The target is a DUF4327 domain-containing protein from Cyanophyceae. Its site combines helices and loops, with a nonpolar patch bordered by charged side chains and exposed backbone.

Target sequence: MPTLQATHYAVEAIQEEARRLIQQGVLRRSAAIAHLQPFFPQREWQAIAQELELQDYCPSDPLCDLIGDCEEWGED

Starting minibinder, 93 residues: SNNSNSMPLTAKERDLIIRFIQRNRDELEKIAQRAFDKGYSEVELKRILRDFIYEKLGGEGKYSPEFIDTFVQILYYYVEDVIAEMRRAEANQ

Predicted complex (target, then binder):
């Protein structure tokens, strides 16, 4: 059953994982959100991608946009 | 029996990939520079990266083809992001 509450929690988990991968130096802040895909099982990624799209995150958007850390990137 | 039709990376496999990138960053960026200069296709670049993985791991190793494919995909994205930065820097000259 899809709910806005479940949507919010799922995005936070994805954001936390993206921050960790960037901190470890395996993804760049400028990398596309779609580049998270190989770190997740394909079935999970399908659900993640659907959730991110519901929150208006495009697969081509940079990871810094997803995690809210584009401060050094583009003066946002 | 374990019928793994959609196997995720194990924690150890994930750690191996992360450490591989950290330890081989300079060589990966040299691969990216060569790809940028010569215009390698996705297929060519993935073949080069697969060979690089096997070189560092000492041959085919114990890892499943599915794991190696995922490893190659992760390295491919890393290298493509470096190439994208090179293209952006060139466009700003």
């Amino acid at each position: 059953m899809p709910t806005l509450q479940a949507t919010h929690y799922a995005v936070e988990a994805i954001q936390e994982e993206a921050r960790r991968l960037i901190q470890q130096g395996v993804l760049r802040r400028s990398a596309a959100i779609a580049h998270l895909q190989p770190f997740f099982p394909q079935r999970e990624w399908q659900a993640i991608a659907q959730e991110l799209e519901l929150q208006d995150y495009c697969p081509s958007d940079p990871l810094c946009d997803l995690i809210g850390d584009c401060e050094e990137w583009g003066e946002d | 029996s374990n019928n793994s039709n959609s196997m995720p990376l194990t924690a150890k496999e994930r750690d191996l990939i992360i450490r591989f990138i950290q330890r081989n960053r300079d060589e990966l960026e040299k691969i990216a520079q060569r790809a940028f200069d010569k215009g390698y296709s996705e297929v060519e670049l993935k073949r080069i990266l697969r060979d690089f993985i096997y070189e560092k791991l000492g041959g085919e190793g114990k890892y499943s083809p599915e794991f190696i494919d995922t490893f190659v995909q992760i390295l491919y994205y890393y290298v493509e992001d470096v190439i994208a930065e090179m293209r952006r820097a060139e466009a700003n000259q």

All structures and binding effects described here are computed, and none is measured.

At the start, binder helix 1 lies against target Gln24, Gly25 and Val26, while helix 3 covers target His35, Pro38 and Phe39. Both helices reach target Arg28. Each candidate adds binder mutations to the parent sequence, meaning the best design so far, and only an improvement is carried forward.

I18Y with I74L greatly reduces predicted binding. In the parent sequence, Ile18 rests against target Gln24 and Val26, and Ile74 against target Pro38 and Phe39. The model cannot place this candidate reliably, so its contacts cannot be read and the two mutations cannot be separated here.

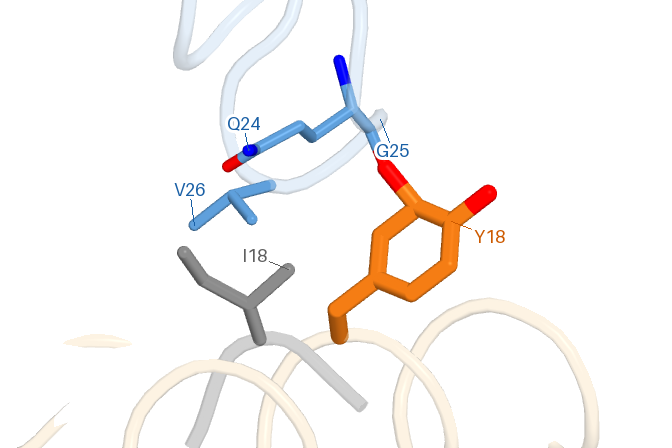
I18Y beside target Gln24, Gly25 and Val26, with the old side chain in gray, the new one in orange and target residues in blue. In every panel, a dashed line is a polar contact in that particular model; the text follows the consensus of the predictions, so the two can differ.

Q22L makes the candidate much less likely to bind, by the model. Binder Gln22 hydrogen-bonds to the backbone of target Gln24, which leucine only grazes, and binder Tyr78 and Val82 also lose contacts with target Arg28. The polar side chain may help hold both helices in position.

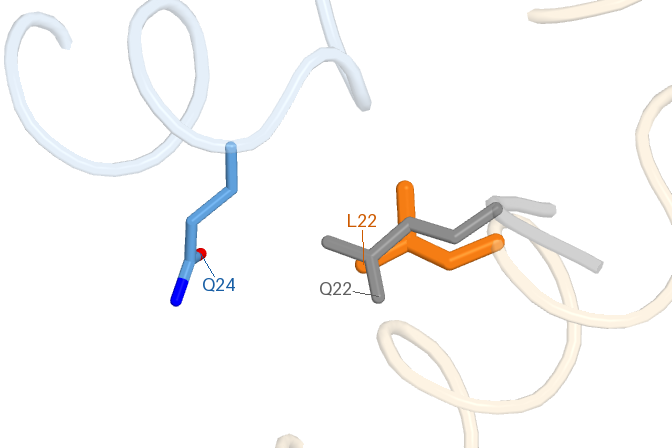
Q22L beside target Gln24.

With I74L alone, predicted binding is greatly reduced. Binder Ile74 sits against target Pro38 and Phe39, whereas the leucine variant has no reliable placement. Since the two side chains match in size and are both nonpolar, the position of the branch probably matters.

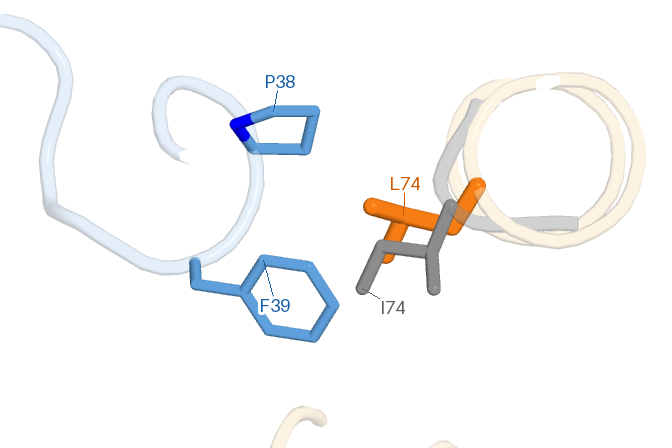
I74L with target Pro38 and Phe39.

R25K with E29K reduces predicted binding. Binder Lys25 lacks arginine's hydrogen bond to the backbone of target Gly25, and the charge reversal at binder position 29 removes a salt bridge to target Arg28. Binder Asp81 pairs with that arginine instead but gives up its hydrogen bond to target His35, so the rearrangement appears not to compensate.

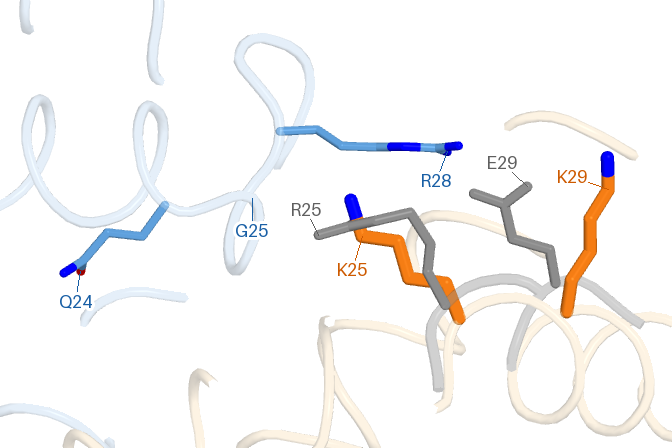
R25K and E29K near target Gln24, Gly25 and Arg28.

The candidate carrying R14A and E29D is less likely to bind, by the model. Salt bridges from binder Arg14 to target Glu17 and from binder Glu29 to target Arg28 both disappear. Alanine has no charge, and aspartate is presumably too short to reach. Either loss could contribute.

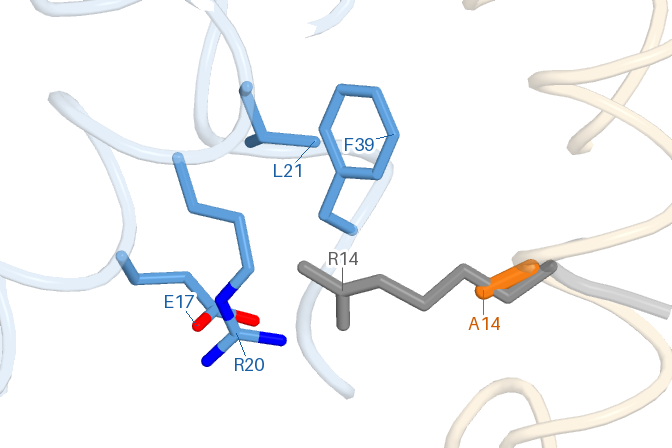
R14A with target Glu17, Arg20, Leu21 and Phe39.

Q73H reduces predicted binding. Both glutamine and histidine lie against target Pro38 from this position in binder helix 3, so the contacts do not explain the difference.

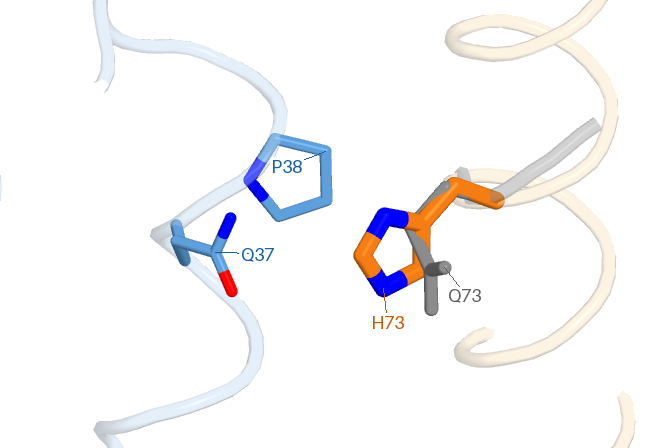
Q73H beside target Gln37 and Pro38.

For Y78R with E85Q, predicted binding is greatly reduced. Binder Arg78 trades tyrosine's hydrogen bond to target Arg28 for bonds to the backbone of target Gly25 and Val26. Binder Gln85 hydrogen-bonds to target Arg28 but lacks glutamate's salt bridge to it and bond to target Ser30. Adding a positive charge and removing a negative one beside an arginine is plausibly unfavorable.

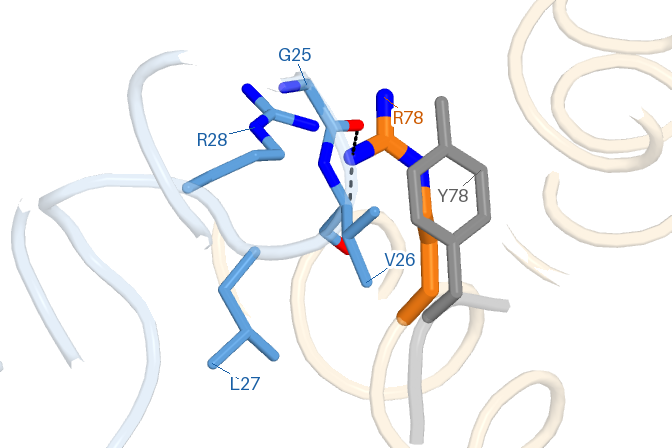
Y78R with target Gly25, Val26, Leu27 and Arg28.

R14K and Q22Y together reduce predicted binding. Binder Lys14 preserves the salt bridge to target Glu17, but binder Tyr22 loses the hydrogen bond to the backbone of target Gln24 and finds no stable partner. The resemblance to Q22L points toward position 22, although neither mutation is tested alone.

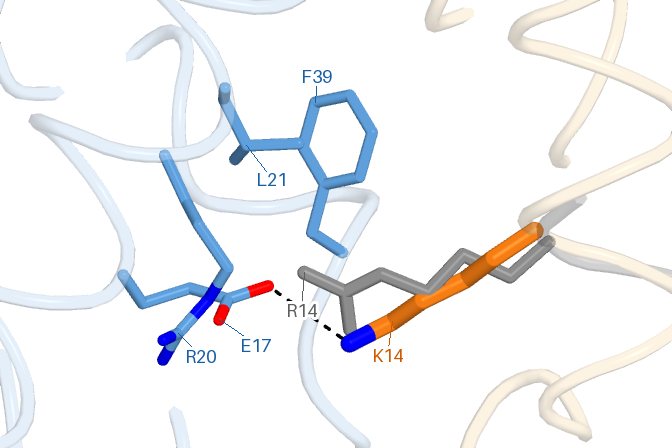
R14K with target Glu17, Arg20, Leu21 and Phe39.

Q73H with R88K leaves the candidate less likely to bind, by the model. Binder His73 now only brushes target Pro38, and binder Lys88 makes marginal contact with target Asp76 where arginine had no steady partner. Q73H is unfavorable alone and could account for the result.

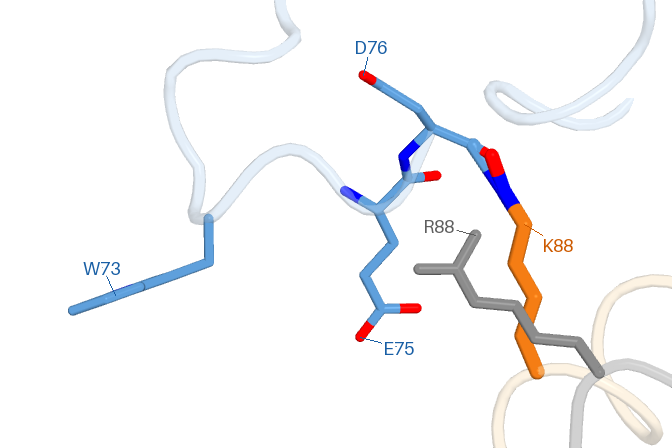
R88K near target Trp73, Glu75 and Asp76.

Y77F with E85D improves predicted binding, and this candidate becomes the parent sequence. Binder Phe77 keeps a ring against target His35 and Pro38, while the shorter Asp85 retains the salt bridge to target Arg28 and the hydrogen bond to target Ser30. Binder Tyr78 loses its hydrogen bond to target Arg28, so that bond seems dispensable. No new contact explains the gain, and it cannot be assigned to either mutation.

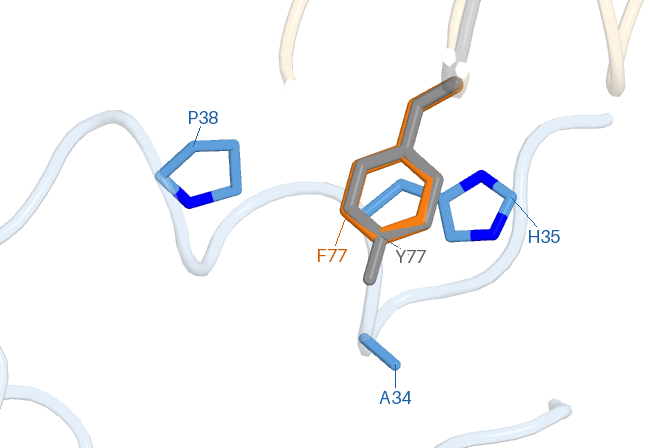
Y77F with target Ala34, His35 and Pro38.

With N5S and S6F, in the binder's N-terminal loop, predicted binding is reduced. In the parent sequence, Asn5 has no stable contact and Ser6 grazes target Pro41; both new residues merely skim target Gln42. The phenylalanine may be left exposed in this candidate, with little packing to offset that cost.

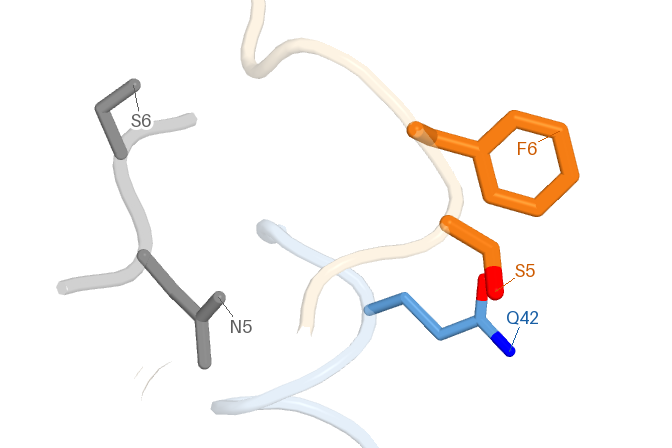
S6F and N5S near target Gln42, with the old binder laid onto the new pose.

The candidate carrying M7Y and I74L is much less likely to bind, by the model. Neither residue at binder position 7 holds a target contact. Binder Leu74 still meets target Pro38 and Phe39, but binder Pro8 and Arg25 lose their contacts with target Pro41 and Gly25, respectively. Leucine may again disturb how the binder sits.

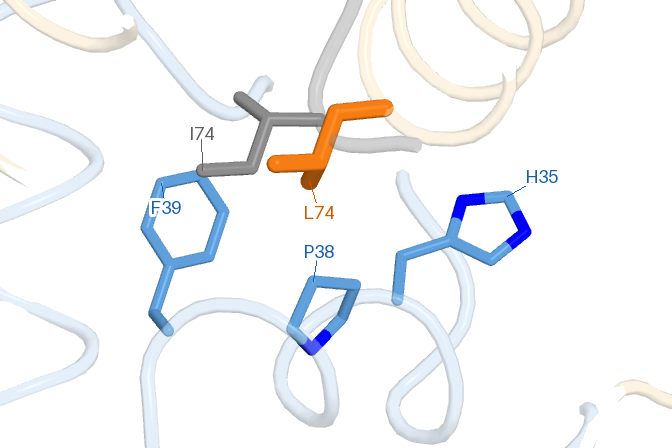
I74L with target His35, Pro38 and Phe39.

R25Q with E29Q reduces predicted binding. Binder Gln25 loses arginine's packing and backbone hydrogen bond at target Gly25, perhaps for lack of reach. Binder Glu29 is only in marginal contact with target Arg28 in this parent sequence, and Gln29 has no steady partner. The effects of the two mutations cannot be separated.

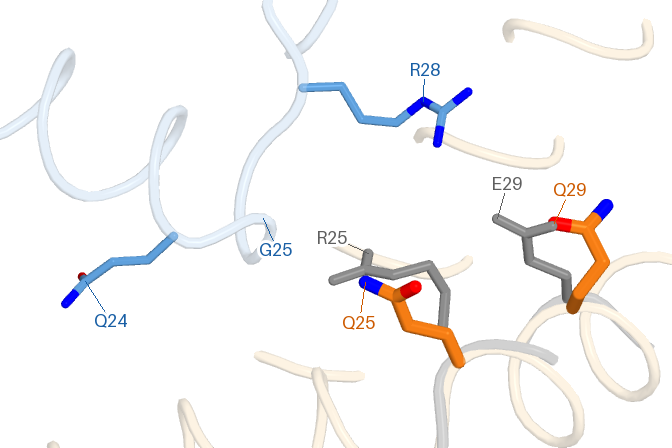
R25Q and E29Q near target Gln24, Gly25 and Arg28.

F77M greatly reduces predicted binding. Methionine still reaches target His35 and Pro38, but binder Thr70 and Gln73 no longer rest on that proline. A flexible chain may support this face of helix 3 less well than a flat ring.

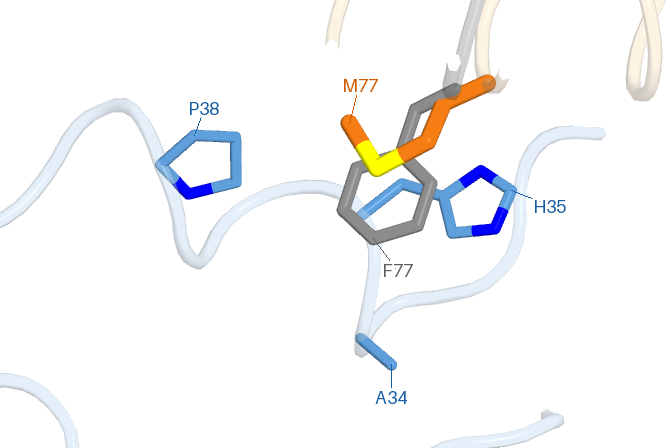
F77M with target Ala34, His35 and Pro38.

With S6F and P8D, predicted binding is improved, and both mutations enter the parent sequence. Binder Phe6 lies against target Phe39 and forms a backbone-to-backbone hydrogen bond with target Pro38, while binder Asn5 and Met7 also gain contacts. Binder Asp8 gives up proline's contact with target Pro41, and binder Arg14 and Thr70 lose theirs with target Glu17 and Pro38. Because S6F is unfavorable alongside N5S, removing the rigid proline may be what lets the loop settle on the target.

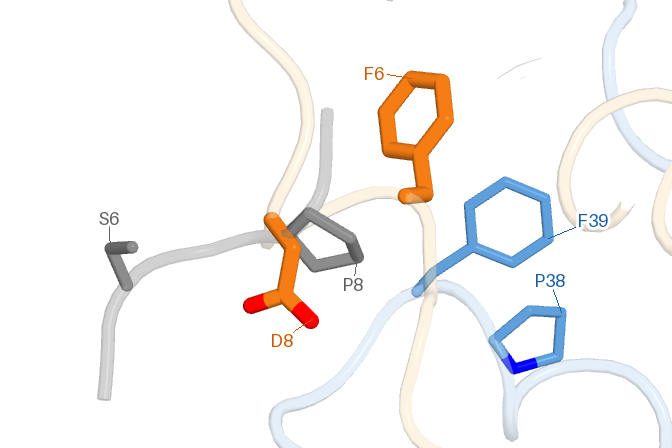
S6F and P8D near target Pro38 and Phe39, with the old binder laid onto the new pose.

T70L makes the candidate more likely to bind, by the model, and is carried forward. Binder Thr70 has no stable contact in the parent sequence, whereas leucine reaches target Pro38, and binder Phe6 now also meets target Leu21. The larger nonpolar side chain probably covers the proline ring better.

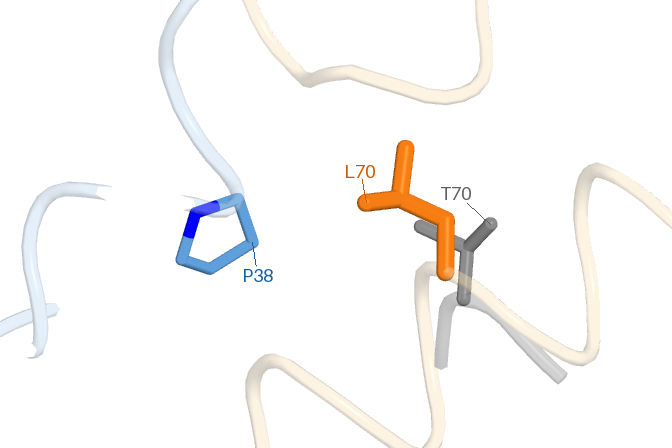
T70L beside target Pro38.

F77E reduces predicted binding. Glutamate stays against target His35 and Pro38, but it puts a charge on a surface that seems to suit an aromatic ring. Binder Asp81 gains contacts with target Arg28 and Ser30 while losing its hydrogen bond to the backbone of target Ala32.

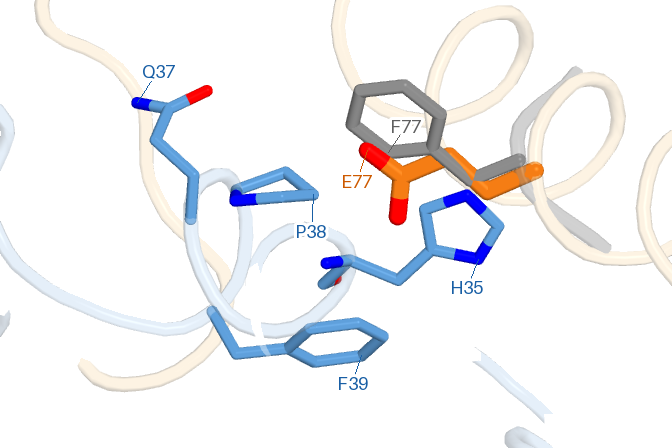
F77E with target His35, Gln37, Pro38 and Phe39.

For D81L with V82G, predicted binding is greatly reduced. Binder Leu81 touches target Arg28, Ser30 and Ala31 but cannot replace aspartate's hydrogen bonds to target His35 and the Ala32 backbone. Binder Gly82 loses most of valine's contact with target Arg28 and may also loosen the helix.

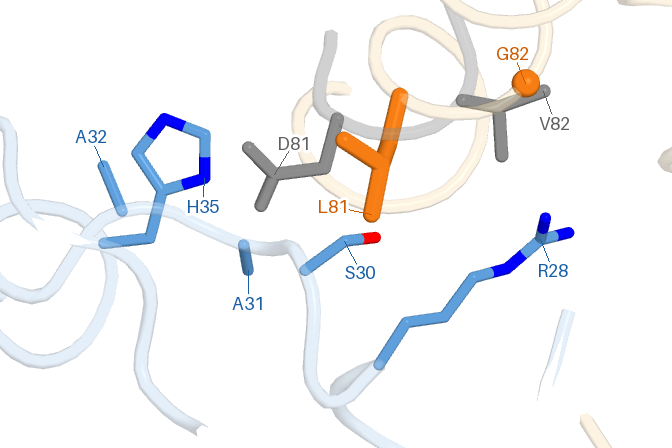
D81L and V82G with target Arg28, Ser30, Ala31, Ala32 and His35.

R25N with V82S leaves predicted binding essentially unchanged. Binder Asn25 loses the hydrogen bond to the backbone of target Gly25, and binder Ser82 only grazes target Arg28. Binder Gln22 loses its hydrogen bond and Asp85 its salt bridge, while the backbone of binder Tyr78 gains a bond to target Arg28. The contacts do not explain why these losses are tolerated, and the parent sequence is retained.

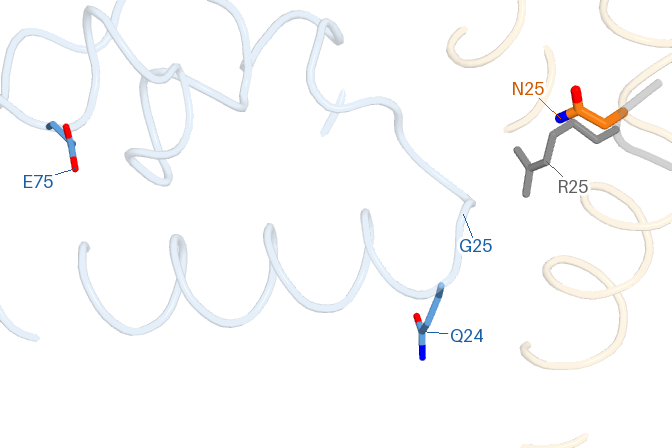
R25N near target Gln24, Gly25 and Glu75.

The best design overall carries S6F, P8D, T70L, Y77F and E85D. Its predicted binding is greatly improved over the start, and its interface is modelled with confidence.

Final sequence: SNNSNFMDLTAKERDLIIRFIQRNRDELEKIAQRAFDKGYSEVELKRILRDFIYEKLGGEGKYSPEFIDLFVQILYFYVEDVIADMRRAEANQ

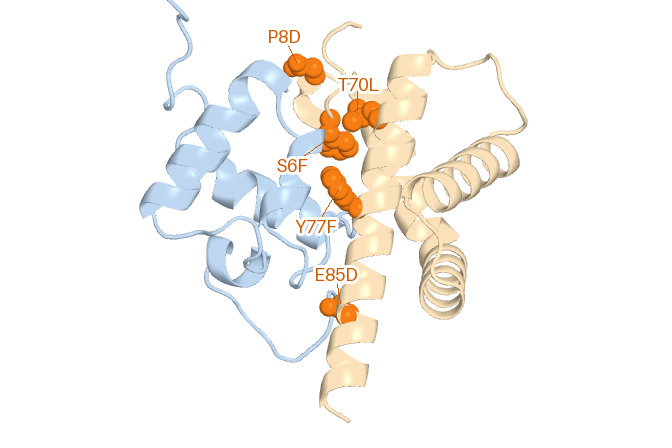
The final complex, with the target in pale blue, the binder in pale orange and side chains that differ from the start as orange spheres.

The predictions favor well-fitted nonpolar cover for target Pro38 and Phe39. On the binder, that means leucine at 70, isoleucine at 74 and an aromatic ring at 77, flanked by Gln73, together with Phe6 in a loop that has aspartate in place of Pro8. Binder Ile18 and Ile21 supply further packing against target Val26. Around these contacts, the predictions favor polar binder residues: Gln22 for the backbone of target Gln24, Asp81 for target Ala32 and His35, and an acidic residue at 85 for target Arg28 and Ser30. Binder positions 25 and 82 tolerate at least one pair of small polar replacements.

The predictions disfavor leucine at binder position 74, histidine at 73, methionine or glutamate at 77, and leucine or possibly tyrosine at 22. They also argue against the tested combinations that add positive charge or remove acidic groups around target Arg28.